# Shaping an antibody interface on ferrous iron transport protein A

The target is ferrous iron transport protein A from Bacillota: MPLTMVNVGEVNKIRKIGGNEETRRFLENLGFVAGSEVTVLSTIGGNVIVNIKDSRIAINQDMARHIMV

The starting binder is an antibody Fv: VH: QVQLVQSGAEVKKPGASVKVSCRASGYTSNNHALSWVRQAPGQGLEWMGWIIPAFGLTDYSQKLQGRVTMTTDTSTNTVYMELRTLQSDDTAVYYCARAYSERGPDGEWTGMHVWGQGTTVTVSS VL: DVVMTQSPLSLPVTLGQPASISCRSSQSLLYKDGYTYLNWFQQGPGQSPRRLIYKVSNRLSGVPDRFSGSGSGTDFTLKISRVEAEDVGVYYCMQSIGLTDTFGGGTKVEIK

This is the structural model for those sequences.
């Protein structure tokens, strides 16, 4: 399911990254790769704040829905 | 590699404000949180808050809420921390710091943590 | 607010000997995702701090393996298996649960 549908505070393992090549590269450069763990810390407005690879990162919901867990 | 370069030392009077800058070089992603931490002379580290520059998202320590503002200019890769209504106990070295992930030579992702050189702010009458 | 308490405040050590620093939190650092958010930082004299360890026991890139972290819940330990001259400085624990950070008061490591 997309990352936008997970519960806040749950750990999820990334299964795949969708979208076009530009989207995949953008998310990969932030550490969103298959097999990585991600935890949603907060959702506010159109943004998702996560912990991934022990850093706090924000992405918008359009990008977050491409992260399949 | 990634460097965080801060603005120079400041001397202020009580009641004034100070705005410290932190410019990132060698790394351009604004999606990672950037934290501000201060250290009074002879004291420990005190977390002030963070900003995620891509969206201007902030969270401030409860102690400083109402006196601190963090902003960004993404065109120059620069974050600003402004502390208002300065008192003598705001005398400290102010650091910016950023955690991020980097792909190593073997393709493995590794955690990295970078600190600026520090900015001394002195508040005296 | 999470309060972080370190001991000892000062730790004189002999070169080549082990050192151990304790950190205690006022509440559990186990987050509902199943991870414990306890970090260790090192600050050498006149230098900016650097993070050594995250999530209790994971060393950051470039941190020597003589540094190890352990603990759970509210009680944590940083160990240096054989202290070297470059290890002098102040060590801080820090909690990073959720969206906030809180530092401990620091432990000064000195060579005697």
């Amino acid at each position: 399911m997309p990352l936008t549908m997970v519960n806040v505070g749950e750990v999820n393992k990334i299964r795949k990254i969708g979208g076009n090549e530009e989207t995949r590269r953008f998310l990969e450069n932030l550490g969103f790769v298959a097999g990585s763990e991600v935890t949603v810390l907060s959702t506010i407005g159109g943004n998702v704040i996560v912990n991934i690879k022990d850093s706090r990162i924000a992405i918008n919901q359009d990008m977050a829905r491409h992260i399949m867990v | 590699q990634v460097q965080l370069v801060q603005s120079g030392a400041e001397v202020k009077k009580p009641g004034a404000s100070v705005k410290v800058s932190c410019r990132a070089s060698g790394y351009t992603s604004n999606n990672h949180a950037l934290s501000w931490v201060r250290q009074a002379p002879g004291q420990g580290l005190e977390w002030m808050g963070w900003i995620i520059p891509a969206f201007g998202l902030t969270d401030y320590s409860q102690k400083l809420q109402g006196r601190v503002t963090m902003t960004t200019d993404t065109s120059t890769n620069t974050v600003y921390m402004e502390l208002r209504t300065l008192q003598s106990d705001d005398t400290a070295v102010y650091y910016c710091a950023r955690a991020y992930s980097e792909r190593g030579p073997d393709g493995e992702w590794t955690g990295m943590h970078v600190w600026g050189q520090g900015t001394t702010v002195t508040v005296s009458s | 607010d999470v309060v972080m308490t370190q001991s000892p405040l000062s730790l004189p050590v002999t070169l080549g000997q082990p050192a151990s620093i304790s950190c205690r939190s006022s509440q559990s650092l186990l987050y509902k995702d199943g991870y414990t958010y306890l970090n260790w930082f090192q600050q050498g004299p006149g230098q900016s701090p650097r993070r050594l360890i995250y999530k209790v026991s994971n060393r950051l890139s470039g941190v020597p393996d003589r540094f190890s972290g352990s603990g759970s819940g509210t009680d944590f330990t940083l160990k240096i298996s054989r202290v070297e001259a470059e290890d002098v400085g102040v060590y801080y624990c820090m909690q990073s649960i959720g969206l906030t950070d809180t530092f401990g008061g620091g432990t000064k490591v000195e060579i005697k």

The site centres on the target strand from S55 to N60, flanked by other strands, a helix bearing L30, and loops at G9 and at K53 and D54. CDR-H1 pairs its backbone with the central strand, while the light chain reaches toward G9, E37 and L41. Antibody residues carry the prefix H: (heavy) or L: (light), and target residues have none. Numbering runs sequentially along each chain rather than following an antibody scheme.

All structures and outcomes here are computed, and none has been checked by experiment. Each step compares one mutation with the baseline, the best design so far.

## The light-chain face

Step 1, L:L99F, is predicted to impair binding. The leucine in CDR-L3 rests against L41, and phenylalanine extends that contact to S42 and I49. However, neighbouring L:T100 loses its backbone hydrogen bond to R56. The rigid ring may fit this surface only at some cost to the loop around it, and the baseline keeps leucine.

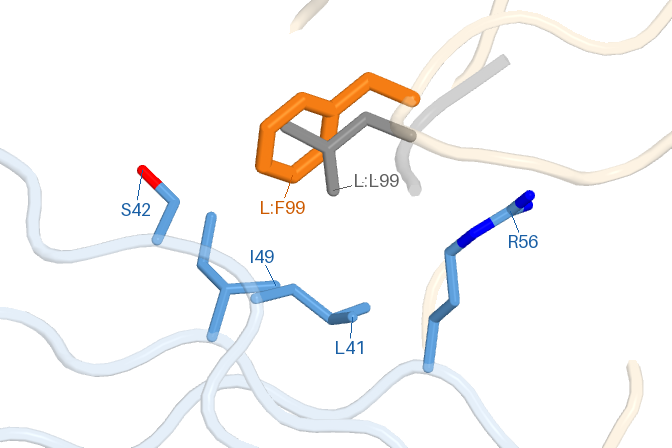
L:L99F beside L41, S42, I49 and R56, with the old side chain in gray, the new one in orange and target residues in blue. The close-ups each come from a single predicted structure, whose polar contacts are dashed; only those that persist from model to model count as bonds in the text.

Step 2, L:Y54P, leaves predicted binding about the same. This framework position lies against D54 as either tyrosine or proline. Meanwhile, the salt bridge to D54 passes from L:R51 to L:K55. One positive partner seems able to stand in for another, and with nothing gained the mutation is set aside.

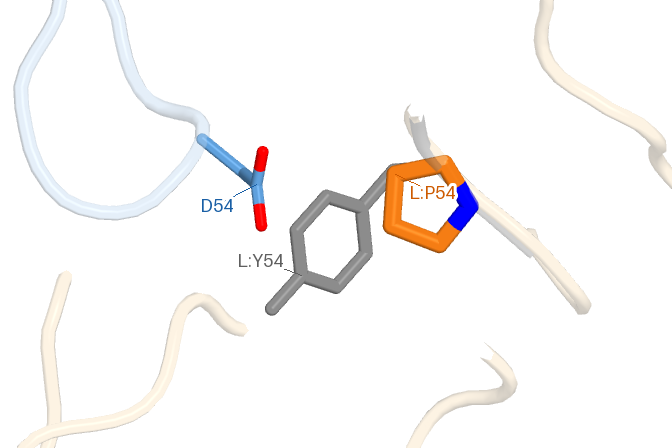
L:Y54P next to target D54.

In step 3, L:K55N is predicted to be harmless, though no improvement. In the baseline this CDR-L2 lysine only grazes D54, and asparagine makes no lasting contact at all. H:S101 also slips away from the side of K53. The lysine probably contributes little at this stage, when L:R51 supplies the salt bridge, but it stays in place.

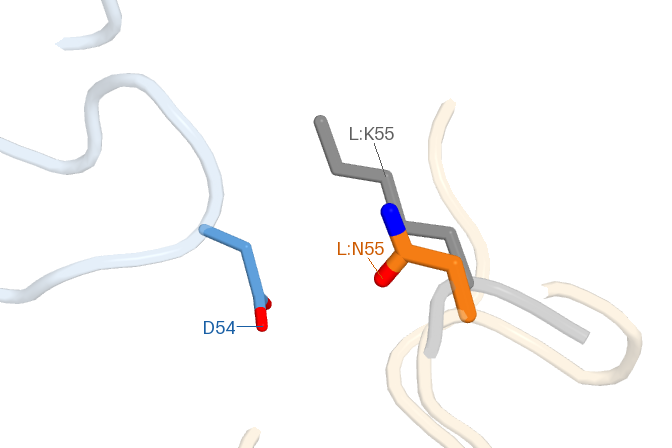
L:K55N near target D54.

## The heavy-chain loops and the central strand

Step 4, H:H32Y, scores level with the baseline. The CDR-H1 histidine lies against I57, and the larger tyrosine reaches L30 and S55 as well. Touching more of the target brings no predicted benefit here, so histidine is retained.

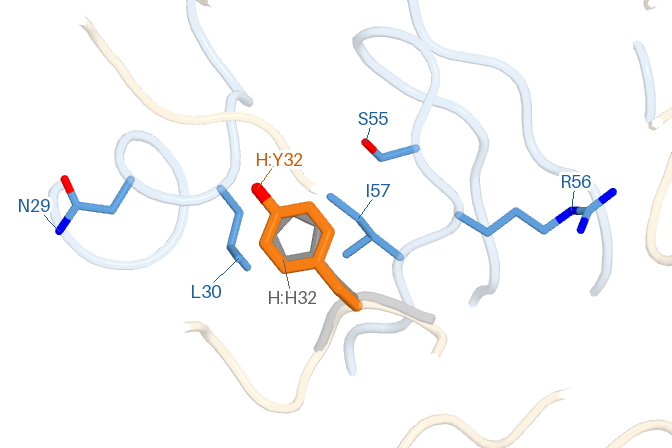
H:H32Y among N29, L30, S55, R56 and I57.

Step 5, H:E102K, is predicted to improve binding and becomes the baseline. Neither glutamate nor lysine at this CDR-H3 position keeps in contact with the target, so the contacts do not explain the gain. Reversing a charge could alter longer-range electrostatics or the loop's preferred shape, but both are conjecture.

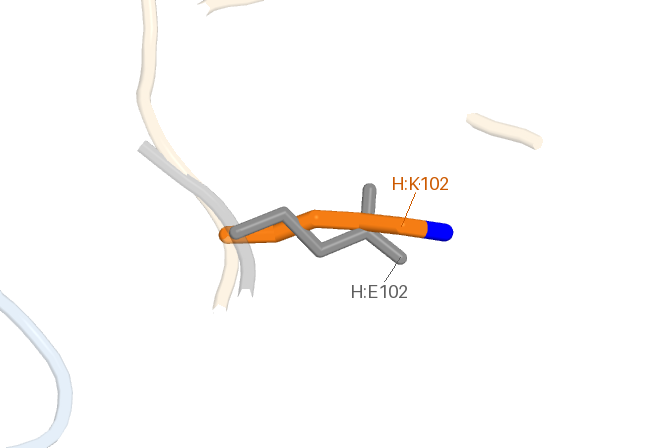
H:E102K, with no target residue close enough to be drawn.

With H:F55S in step 6, the modelled interface deteriorates sharply. The CDR-H2 phenylalanine spreads across N47, A58, I59 and N60, whereas serine merely brushes N47. H:L57 picks up a contact with I44, evidently too little to compensate. A broad ring can bury both side chains and backbone along a strand, which a small hydroxyl-bearing residue cannot do. Phenylalanine stays.

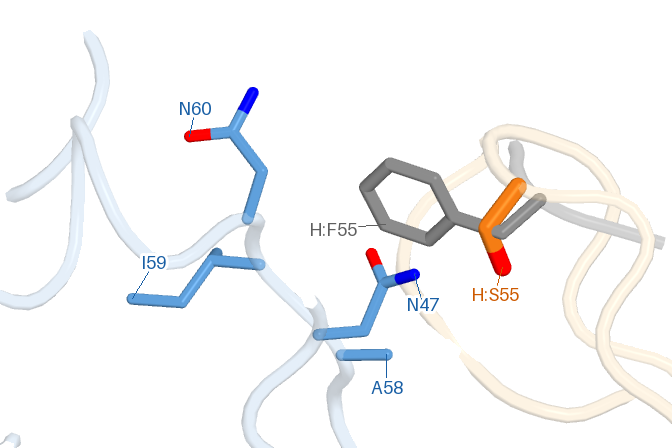
H:F55S beside N47, A58, I59 and N60.

Step 7, H:N31M, comes out behind in the prediction. The CDR-H1 asparagine touches L30 and engages the backbone of A58 through both its main chain and its side chain. Methionine preserves the main-chain pairing and the L30 contact, and adds F26 and M63, but it gives up the side-chain hydrogen bond. That well-placed polar bond appears to be worth more than the added hydrophobic contact, and the mutation is dropped.

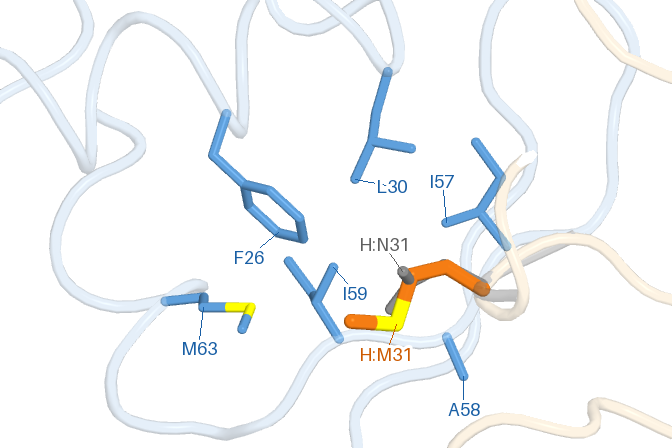
H:N31M with F26, L30, I57, A58, I59 and M63.

Step 8, H:A33L, scores above the baseline and is carried forward. Like alanine, leucine pairs its backbone with R56 and lies against that residue. Around it, H:S101 gains hydrogen bonding to S55 and L:L99 reaches I49, while L:S96 and L:T100 lose their backbone hydrogen bonds to R56. Arginine has a long nonpolar stem, which leucine may cover better than alanine does. With so many neighbours adjusting, that remains an inference.

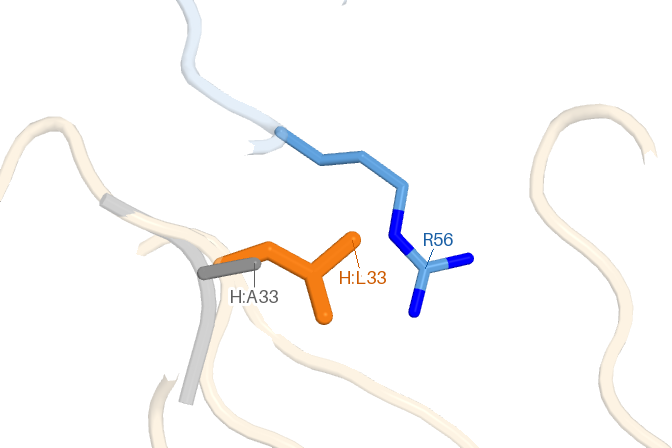
H:A33L against target R56.

## CDR-L3 beside L41 and R56

Step 9 applies L:L99F to this new baseline, and it falls far behind in the prediction. Leucine now touches both L41 and I49, so the ring adds only S42, and H:S101 loses a hydrogen bond to S55. The polar contact lost differs from that in step 1, so neither loss alone accounts for both results. More likely, phenylalanine is an awkward shape for this spot, and leucine is again retained.

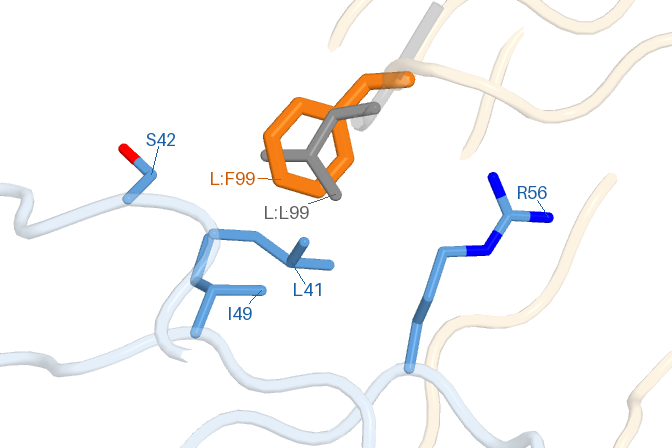
L:L99F in the H:A33L background, with L41, S42, I49 and R56.

Step 10, L:D101R, is predicted to be severely harmful and is rejected. The aspartate forms a salt bridge with R56. With arginine in its place, the complex can no longer be modelled reliably, so no new contacts can be described. The probable cause is that an attractive charge pair gives way to bulky, positive side chains facing each other.

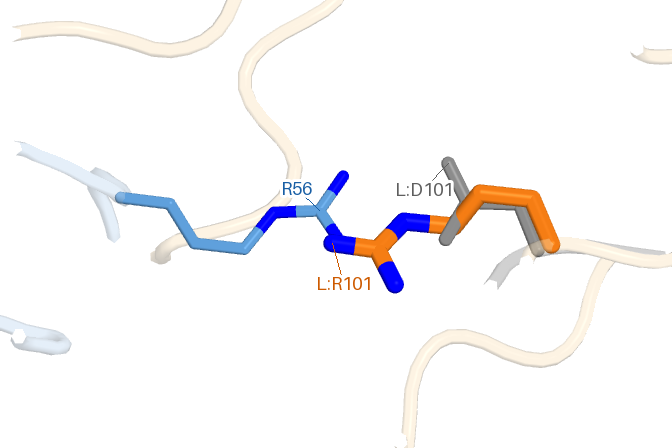
L:D101R near R56, with the variant laid onto the earlier design's pose.

## Aromatic side chains around the site

Step 11, H:W109E, scores below the baseline. The CDR-H3 tryptophan lies over G31 and K53, while glutamate only just reaches K53. An acid near a lysine might look promising, yet no salt bridge forms. The flat indole probably suits the exposed backbone at the glycine and the stem of the lysine, and it is kept.

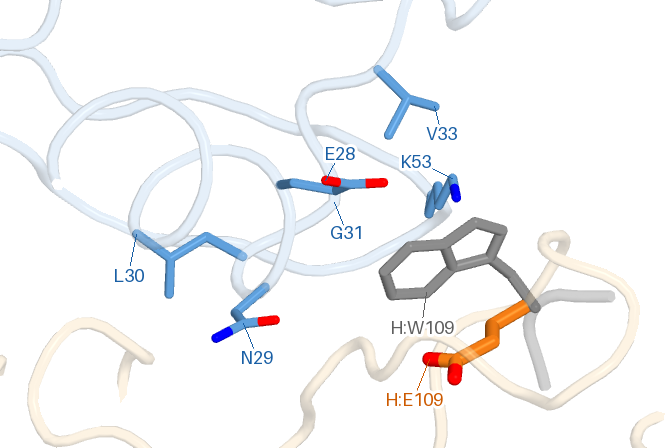
H:W109E near E28, N29, L30, G31, V33 and K53.

Step 12 returns to H:F55S, which is predicted to impair binding on this baseline too, though less drastically than in step 6. Coverage of N47, A58, I59 and N60 again shrinks to a faint touch on N47, and this time H:L57 also loses I49. The agreement between backgrounds strengthens the case for keeping the ring.

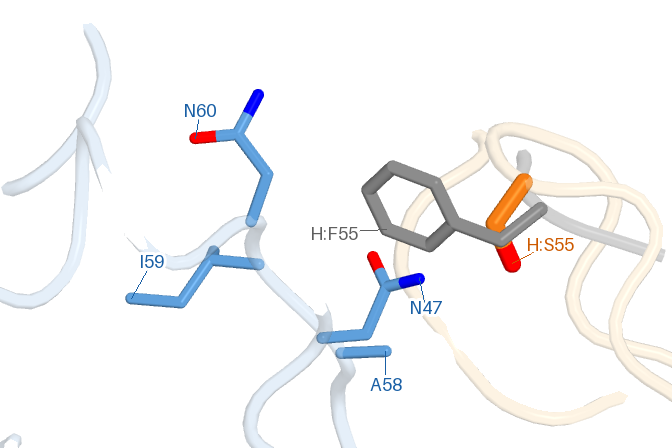
H:F55S in the later background, with N47, A58, I59 and N60.

Step 13, L:Y31E, makes little difference to the prediction and is not adopted. The CDR-L1 tyrosine rests on G9, whereas glutamate has no steady partner, and L:D33 loses its backbone pairing with G9. This edge of the site seems more forgiving than the surfaces under the heavy-chain rings.

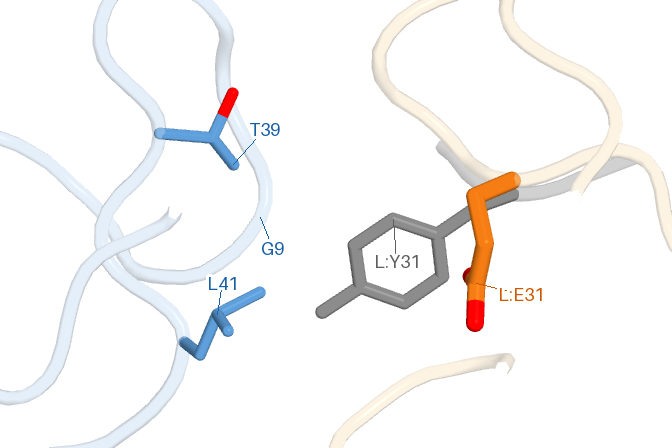
L:Y31E near G9, T39 and L41.

## The loop at K53 and D54

In step 14, H:G111L is predicted to be helpful and joins the baseline. The CDR-H3 glycine makes no lasting target contact, but leucine reaches D54. H:S101 loses a hydrogen bond to S55, which suggests that this bond is dispensable. Leucine probably fills empty space beside the target loop, and replacing a glycine may also make CDR-H3 less flexible.

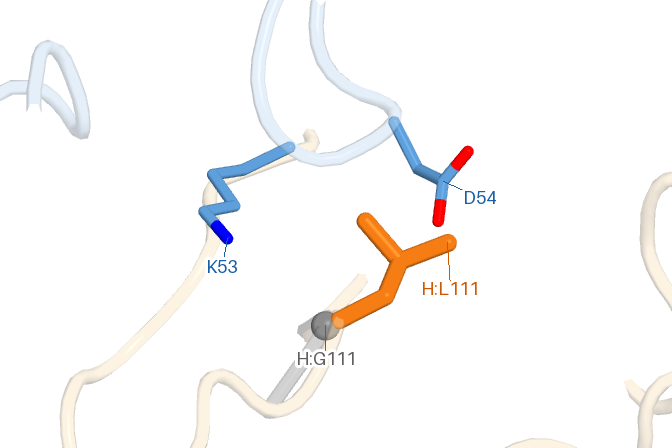
H:G111L beside K53 and D54.

Step 15, L:K55Y, comes out behind in the prediction and is discarded. By now the lysine forms a salt bridge with D54. Tyrosine trades this for contact with K53 and D54 and for hydrogen bonding to N51 and the D54 backbone. Elsewhere, H:A99 and H:L111 gain contact with S55, and H:W109 with V33, but H:S101 loses its hold on K53 and H:L57 leaves I49. The lost charge pair and the displaced neighbours plausibly outweigh these additions. Removing the lysine was tolerated in step 3, when it was not the salt-bridge partner, although that replacement was also smaller.

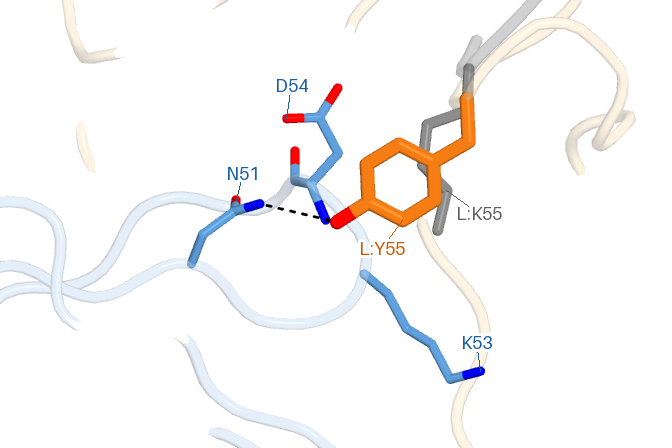
L:K55Y with N51, K53 and D54.

## The assembled interface

The best design overall combines H:E102K, H:A33L and H:G111L. It scores far above the starting antibody, and its interface is predicted with confidence.

Its sequence is: VH: QVQLVQSGAEVKKPGASVKVSCRASGYTSNNHLLSWVRQAPGQGLEWMGWIIPAFGLTDYSQKLQGRVTMTTDTSTNTVYMELRTLQSDDTAVYYCARAYSKRGPDGEWTLMHVWGQGTTVTVSS VL: DVVMTQSPLSLPVTLGQPASISCRSSQSLLYKDGYTYLNWFQQGPGQSPRRLIYKVSNRLSGVPDRFSGSGSGTDFTLKISRVEAEDVGVYYCMQSIGLTDTFGGGTKVEIK

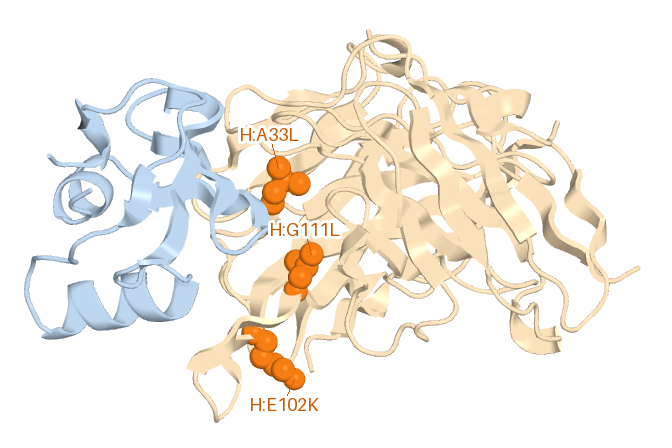
The final complex, with the target in pale blue, the binder in pale orange and the side chains that differ from the start as orange spheres.

The predictions favor a binder anchored on the central strand. That means a side-chain hydrogen bond from H:N31 to the A58 backbone, leucine at H:33 against R56, and an acid at L:101 to meet that arginine's charge. They also favor broad rings at H:55, over N47 and A58 to N60, and at H:109, over G31 and K53. Leucine suits L:99 beside L41 and I49, as well as H:111 beside D54, where a positive partner such as L:K55 appears useful. Lysine is preferred to glutamate at H:102, for reasons the contacts leave open.

The changes to avoid, by the same predictions, are a positive charge facing R56, smaller polar replacements for those heavy-chain rings, and phenylalanine at L:99. L:31, L:54 and H:32 tolerate the substitutions tried. Extra contact is a poor guide on its own, especially when it costs an established hydrogen bond or salt bridge.